Mutating a minibinder against a putative integrase-resolvase

The target was a putative site-specific integrase-resolvase from Haloechinothrix halophila.

Target sequence: MSALLDDHGRLTKDEIESLPRVLTPSEFARLFGVGKSTVYDAIGTGRLPIEPIRIGNRWMFPTLPVIRLLGYEADRAAAEEGR

Starting binder sequence: SEEDDARTQPPQFRSPENRRKAEEIIAIQRRYRRLARAAADDEAALRRVMRELRAEMAPFIRNPELLIFTMLLMASVEPRIERLLRRIRRRRAQ

This is the structural model for those sequences.
Amino acid sequence: MSALLDDHGRLTKDEIESLPRVLTPSEFARLFGVGKSTVYDAIGTGRLPIEPIRIGNRWMFPTLPVIRLLGYEADRAAAEEGR
Amino acid sequence: SEEDDARTQPPQFRSPENRRKAEEIIAIQRRYRRLARAAADDEAALRRVMRELRAEMAPFIRNPELLIFTMLLMASVEPRIERLLRRIRRRRAQ
Repeated sequence: MSALLDDHGRLTKDEIESLPRVLTPSEFARLFGVGKSTVYDAIGTGRLPIEPIRIGNRWMFPTLPVIRLLGYEADRAAAEEGR
Repeated sequence: SEEDDARTQPPQFRSPENRRKAEEIIAIQRRYRRLARAAADDEAALRRVMRELRAEMAPFIRNPELLIFTMLLMASVEPRIERLLRRIRRRRAQ
């Protein structure tokens, strides 16, 4: 693990490529080290910089905007385009 | 997936500098939750708590690696203060 991370604490290319295309609130919470209730509260406020979408009756977070805000967008977008 | 938590550390905790900043954000959130509870029915105190929370969090919002984490933690405090302020205003209007 440590050999694959840069010293600035960024996700590795492998970690980015392994993320699902959408994140459940539980997965989003785990990614940011917060509880699920924090994520659900934030959805209800409308204050998140990433707008979740509804798929059926479930809230989901599109992964690409998350990666873009974290500064990894070039790596994930390139991987998806190369498919 | 719970077994995988150590292998998927949040970005803000992976570097010593970002870990220290994440700890600062958590400390701010905890302090302002306490201050909001202590202010209870004092409208001026609640408005002050809200302004100071936003001011203390502002530098972290400008950092893309901390933005989402900071906004998540602010969302655990700000809505409670806003509800309290709305309740005070409603009582005064009655």

All structures were modelled, so every effect on binding is a prediction rather than a measurement.

The first variant put Arg7Lys on the binder, and predicted affinity fell sharply relative to the parent, the best design so far. Arg7, in helix 1, had no steady contact with the target, yet with lysine the binder could not be placed confidently. The contacts do not explain this loss.

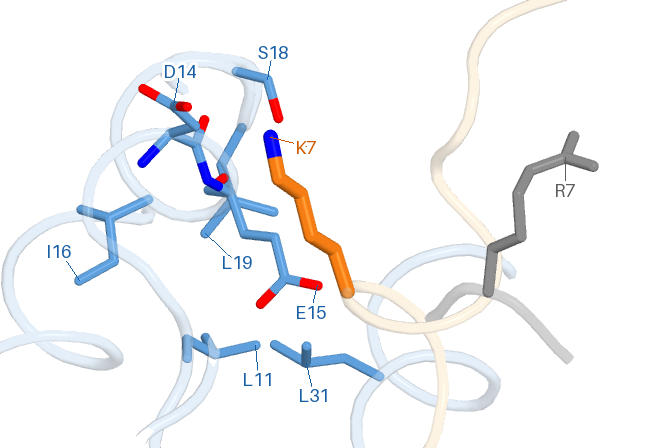
Arg7Lys overlaid on the parent's pose near target Asp14 and Glu15, with the old side chain gray, the new one orange and target residues blue. The close-ups each come from a single predicted structure, whose polar contacts are dashed; the text follows the consensus of the predictions, so the two can differ.

The Glu65Trp variant was predicted to bind the target worse. Glu65, in helix 4, had only grazed target His8, Arg10 and Leu70. Tryptophan packed against target Leu5, Gly9, Leu11, Leu31, Phe32 and Leu70 and hydrogen-bonded to the Gly9 backbone, while binder Pro64 gained contact with target Leu70. Added contacts alone were evidently no guarantee of improvement.

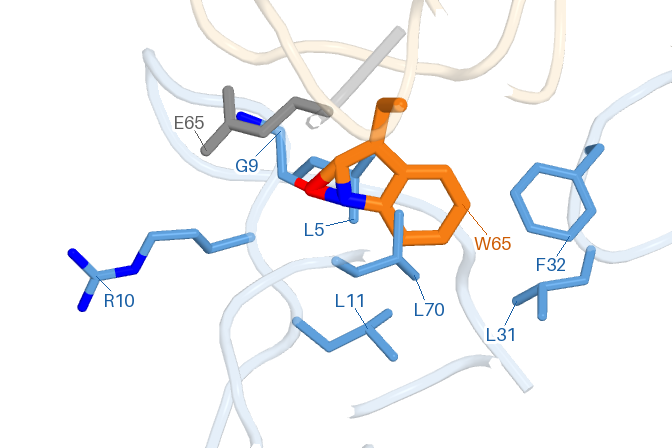
Glu65Trp with target Gly9, Leu11, Leu31, Phe32 and Leu70.

Carrying Leu67Tyr, the binder formed a much weaker predicted interaction than the parent did. Leu67, in helix 4, had rested against target Pro49, and the variant had no reliable binding position. A larger ring with a polar hydroxyl may fit this small nonpolar contact poorly.

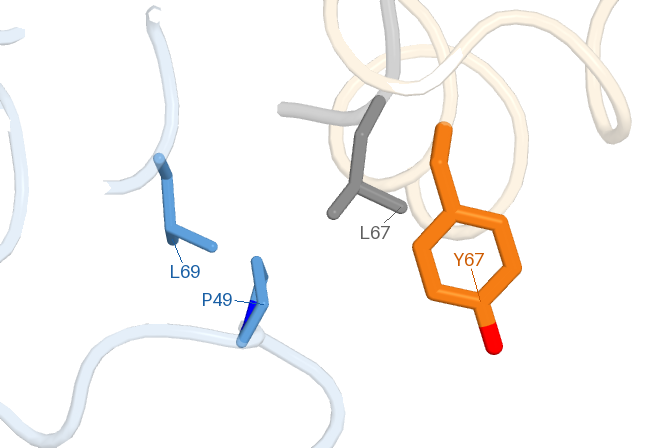
Leu67Tyr on the parent's pose, beside target Pro49 and Leu69.

After Glu65Phe, the computed affinity was far lower. The glutamate's glancing contacts with target His8, Arg10 and Leu70 gave way to an uncertain placement of the binder. Together with the tryptophan result, this suggested that a bulky aromatic suits the position less than a flexible, acidic side chain.

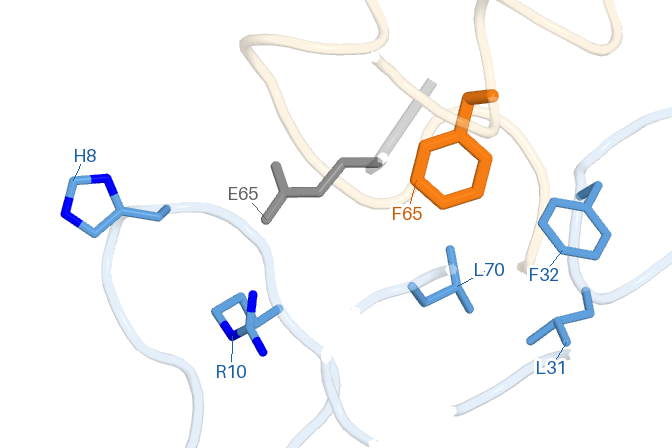
Glu65Phe on the parent's pose, near target His8, Arg10 and Leu70.

For Leu73Met, the predicted binding outlook was strongly negative. Leu73, in helix 4, had only brushed target Val34, and methionine kept the position hydrophobic, yet no convincing complex emerged. So light a contact does not account for the size of the loss.

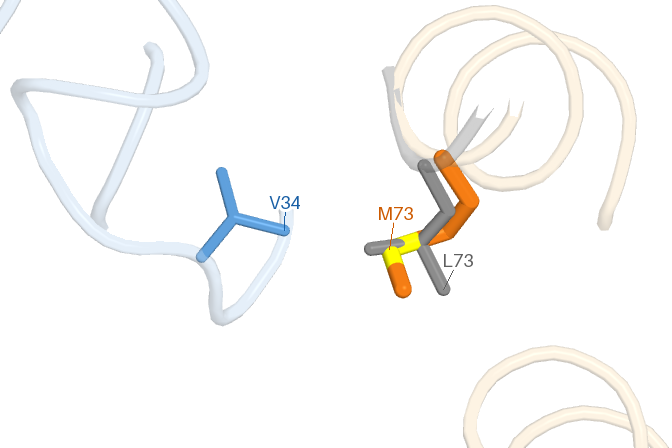
Leu73Met on the parent's pose, beside target Val34.

The Ser15Gly variant, set against the parent, was a far weaker binder in the predictions. Ser15 had leaned on target His8 from a binder loop, and the variant's position on the target was unresolved. Glycine removes the side chain and frees the backbone, so it may have loosened the loop.

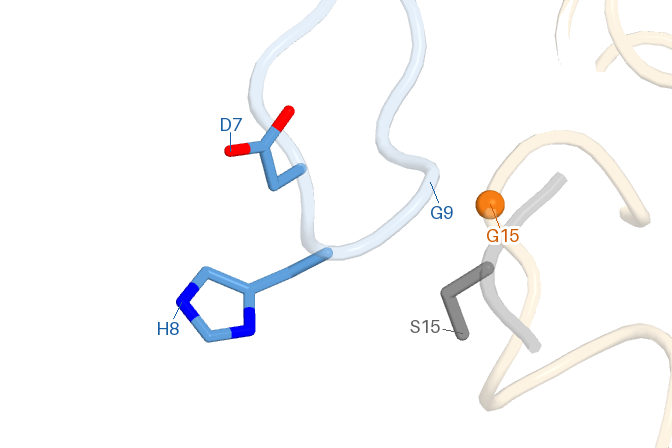
Ser15Gly on the parent's pose, near target Asp7, His8 and Gly9.

With Glu78Arg on the binder, predicted affinity decreased greatly relative to the parent. Glu78, in helix 4, had formed a salt bridge with target Arg47. Reversing the charge probably exchanged attraction for repulsion, and the variant had no dependable pose.

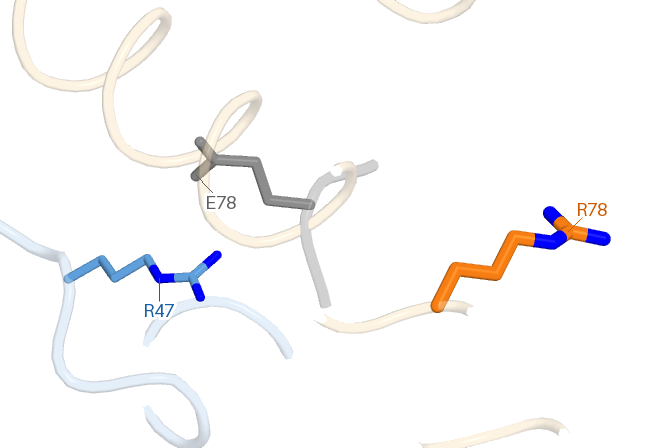
Glu78Arg on the parent's pose, beside target Arg47.

The Met71Phe variant was expected to bind much worse. Met71, in helix 4, had lain against target Arg47 and Pro49, whereas the variant could not be positioned with any certainty. Methionine can bend to follow a surface, which a rigid ring may have been unable to do here.

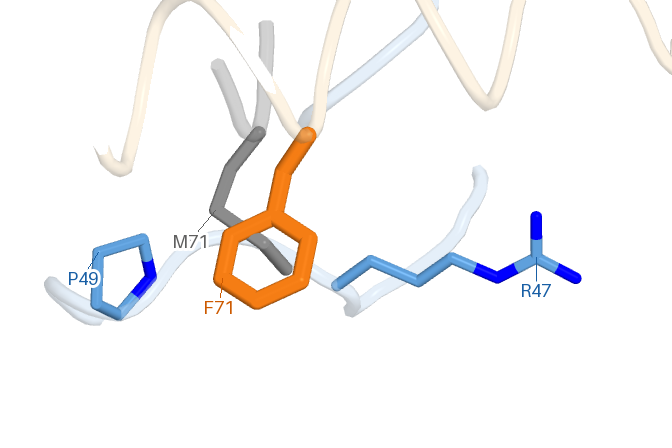
Met71Phe on the parent's pose, with target Arg47 and Pro49.

Carrying Gln12Lys, the binder made a far weaker modelled interaction than the parent. The loop residue Gln12 had hydrogen-bonded to the backbone of target Phe32. A longer, charged side chain may not have reproduced the neutral amide's bond, although the new complex was too uncertain to tell.

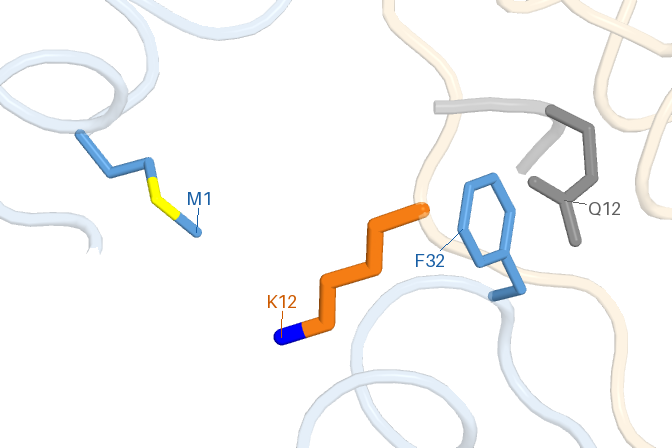
Gln12Lys on the parent's pose, near target Met1 and Phe32.

After Leu72Arg, the predicted affinity was much lower. Leu72, in helix 4, had nestled among target Phe28, Phe32, Val39 and Leu48, and no clear binding mode remained with arginine. Burying a charge among hydrophobic residues is costly, which was the likely cause.

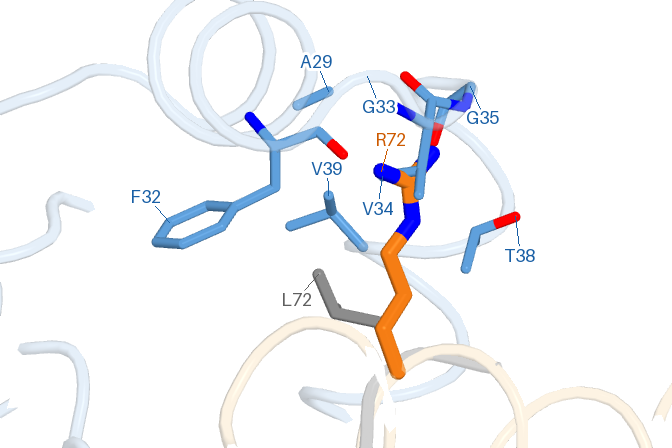
Leu72Arg on the parent's pose, with target Phe32, Val34 and Val39.

For Ala75Phe, the computed outlook for binding was very unfavorable. Ala75, in helix 4, had packed against target Ala42, and the variant found no well-defined position. Two facing alanines allow a close approach, probably leaving too little room for a phenyl ring.

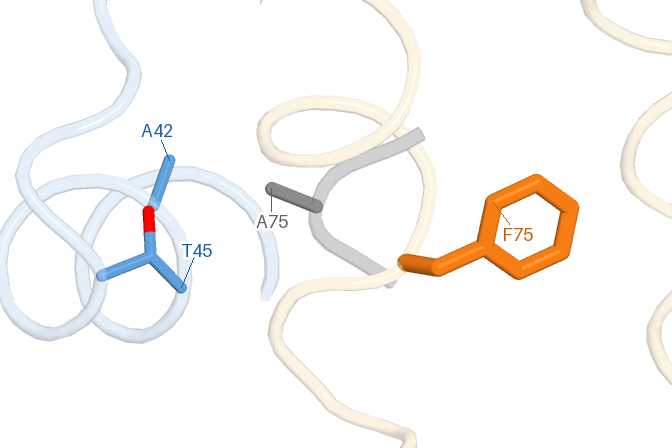
Ala75Phe on the parent's pose, near target Ala42 and Thr45.

The Leu72Tyr variant, compared with the parent, was predicted to be a much weaker binder. Leucine's fit against target Phe28, Phe32, Val39 and Leu48 was replaced by a doubtful pose. Tyrosine is uncharged, so its bulk or its hydroxyl may have been enough to upset this hydrophobic site.

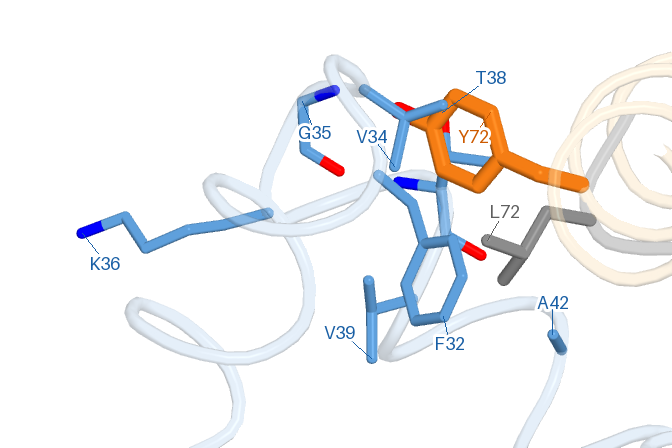
Leu72Tyr on the parent's pose, with target Phe32, Val34, Val39 and Ala42.

With Val49Ile on the binder, predicted affinity increased relative to the parent. This helix 3 position made no steady target contact before or after, so the interface offers no direct explanation. The extra methylene may have improved packing within the binder. The mutation was carried forward, and this variant became the parent.

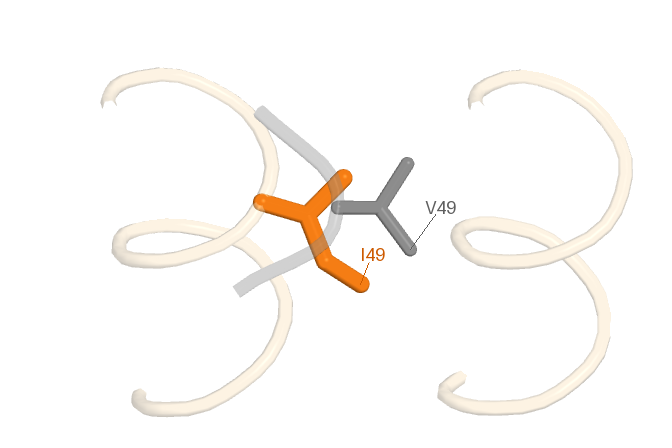
Val49Ile, with no target residue close enough to be drawn.

The Glu82Met variant was predicted to bind far worse. Glu82, in helix 4, had formed a salt bridge with target Arg47. The binder now adopted a different pose, with methionine against target Leu11, Leu19 and Tyr72. The lost charge pair had probably helped to orient the helix.

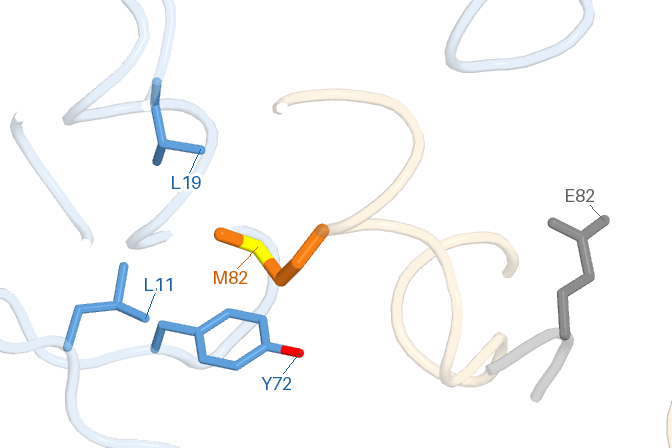
Glu82Met with target Leu11, Leu19 and Tyr72, the parent overlaid on the variant's pose.

Carrying Leu72Glu, the binder formed a much weaker computed interaction than the parent. In this parent, Leu72 touched target Val34 as well as Phe28, Phe32, Val39 and Leu48, while the variant could not be placed reliably. Basic, aromatic and acidic replacements had all fared badly, pointing to a need for a nonpolar side chain of about leucine's size.

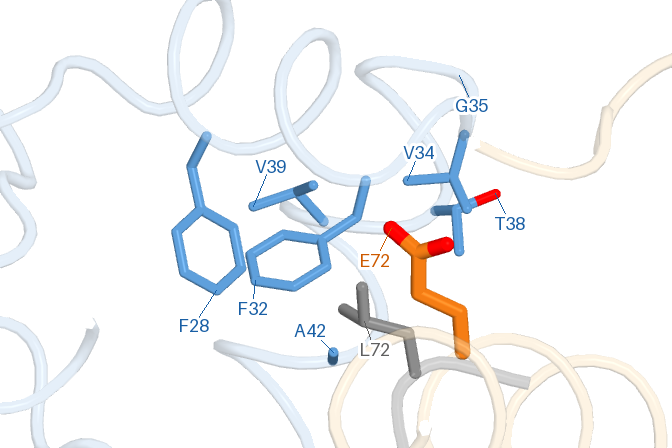
Leu72Glu on the parent's pose, with target Phe28, Phe32, Val34 and Val39.

After Glu65Trp, this time alongside Ile49, the modelled affinity was far lower. Here Glu65 had formed a salt bridge with target Arg10, and the tryptophan variant yielded no trustworthy pose. Losing that bridge may explain why the mutation cost more than it had in the starting design.

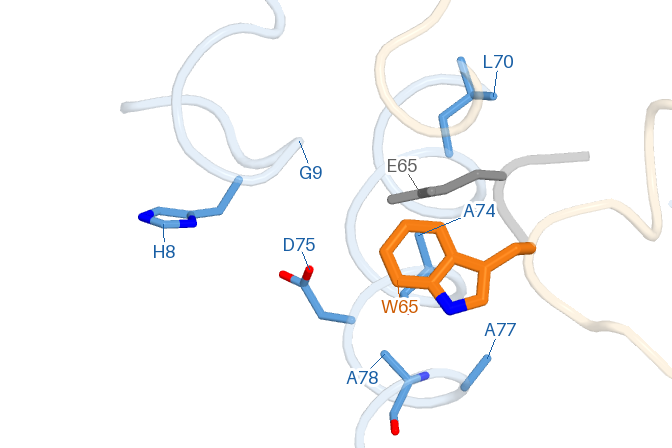
Glu65Trp with target His8, Gly9, Leu70 and Ala74.

With Arg14Leu on the binder, predicted affinity rose greatly relative to the parent. Arg14, in the loop, had packed against target Gly9, whereas Leu14 made a backbone-to-backbone hydrogen bond with it. The pose shifted, adding similar bonds from binder Gln9 to target Gly33 and from binder Phe13 to target Arg10, and Phe13 also gained packing against target Leu31. Binder Pro10 lost its contact with target Phe32, and binder Gln12 lost its hydrogen bond to that residue's backbone. The gain seemed to come from reseating the loop more than from any contact of the leucine side chain. This variant became the parent.

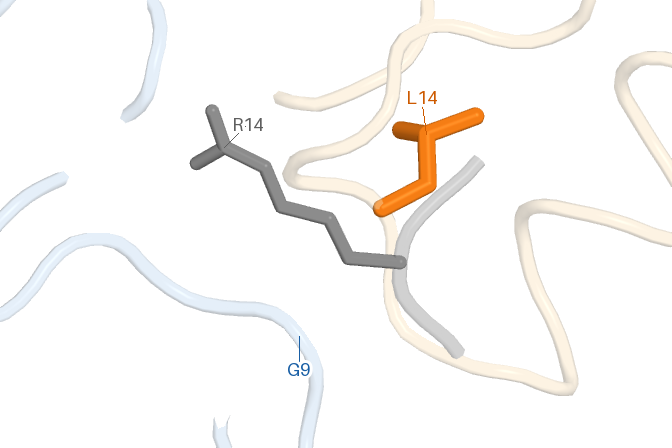
Arg14Leu beside target Gly9, the parent overlaid on the variant's pose.

For Glu82Tyr, the predicted effect on binding was strongly negative. The salt bridge to target Arg47 disappeared, and the binder sat differently, with tyrosine against target Leu11 and Leu19. As with methionine, new hydrophobic contacts apparently could not make up for the missing acid.

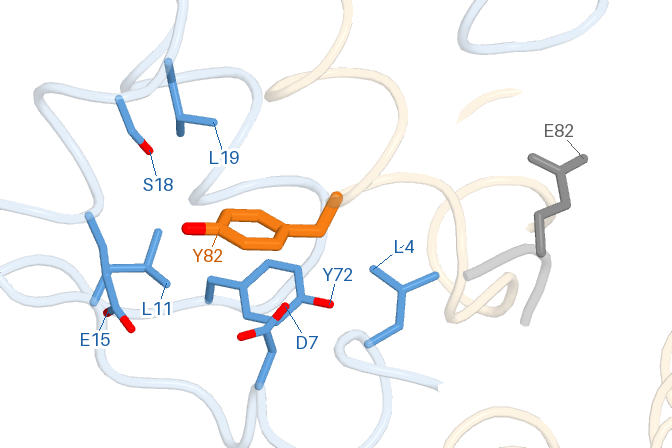
Glu82Tyr with target Leu11, Leu19 and Tyr72, the parent overlaid on the variant's pose.

The Phe13Glu variant, set against the parent, was computed to be a far weaker binder. Phe13 had joined the loop to the backbone of target Arg10 and packed against target Leu11, Leu31, Phe32 and Leu70. Glutamate kept no steady contact, suggesting that the ring had anchored the loop in a hydrophobic patch unsuited to a charge.

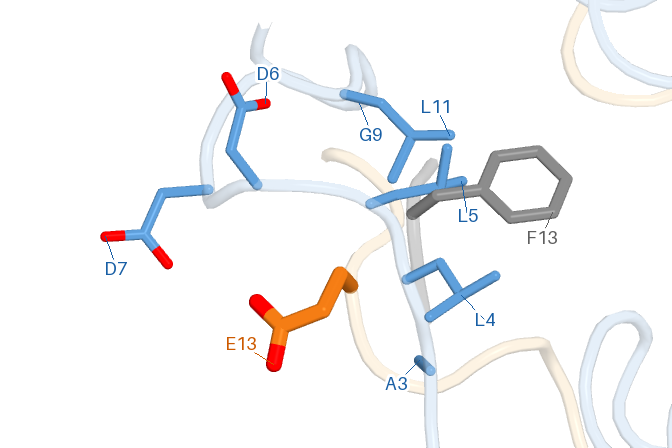
Phe13Glu with target Leu5, Asp6, Asp7, Gly9 and Leu11.

The best design overall carried Val49Ile and Arg14Leu. It was predicted to bind far better than the starting design, and its interface was modelled with confidence.

Final binder sequence: SEEDDARTQPPQFLSPENRRKAEEIIAIQRRYRRLARAAADDEAALRRIMRELRAEMAPFIRNPELLIFTMLLMASVEPRIERLLRRIRRRRAQ

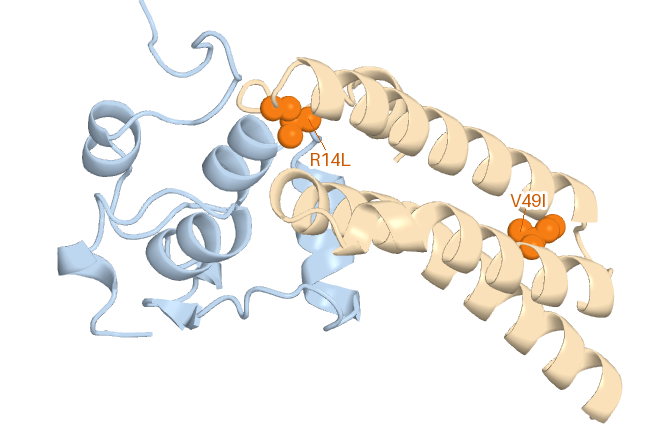
The final complex, with the target pale blue, the binder pale orange and the side chains of binder Leu14 and Ile49 as orange spheres.

The predictions favored a binder that covered the target's hydrophobic surface with a helix and a loop. On helix 4, Ile68 and Leu72 shared target Phe28 and Phe32, Phe69 met target Val34, Leu67 and Met71 lay against target Pro49, and Ala75 faced target Ala42. Where tested, this face did best with leucine at 67 and 72, flexible methionine at 71 and a small residue at 75. Acidic side chains were favored at binder positions 78 and 82, both paired with target Arg47, and glutamate was preferred to an aromatic at 65.

In the binder's loop, the predictions favored a hydrophobic ring at 13 and leucine over arginine at 14, with backbone hydrogen bonds to target Gly9, Arg10 and Gly33. Binder Pro11 against target Phe32, and binder Asp4 hydrogen-bonded to target Ser37, also featured in the final interface but were not varied. Away from the target, isoleucine was preferred to valine at 49. The changes to avoid were charges at the hydrophobic anchors, new aromatic bulk along helix 4 and loss of the acids facing target Arg47. Even mild substitutions at binder positions 7, 12, 15 and 73 were predicted to be costly in the starting design.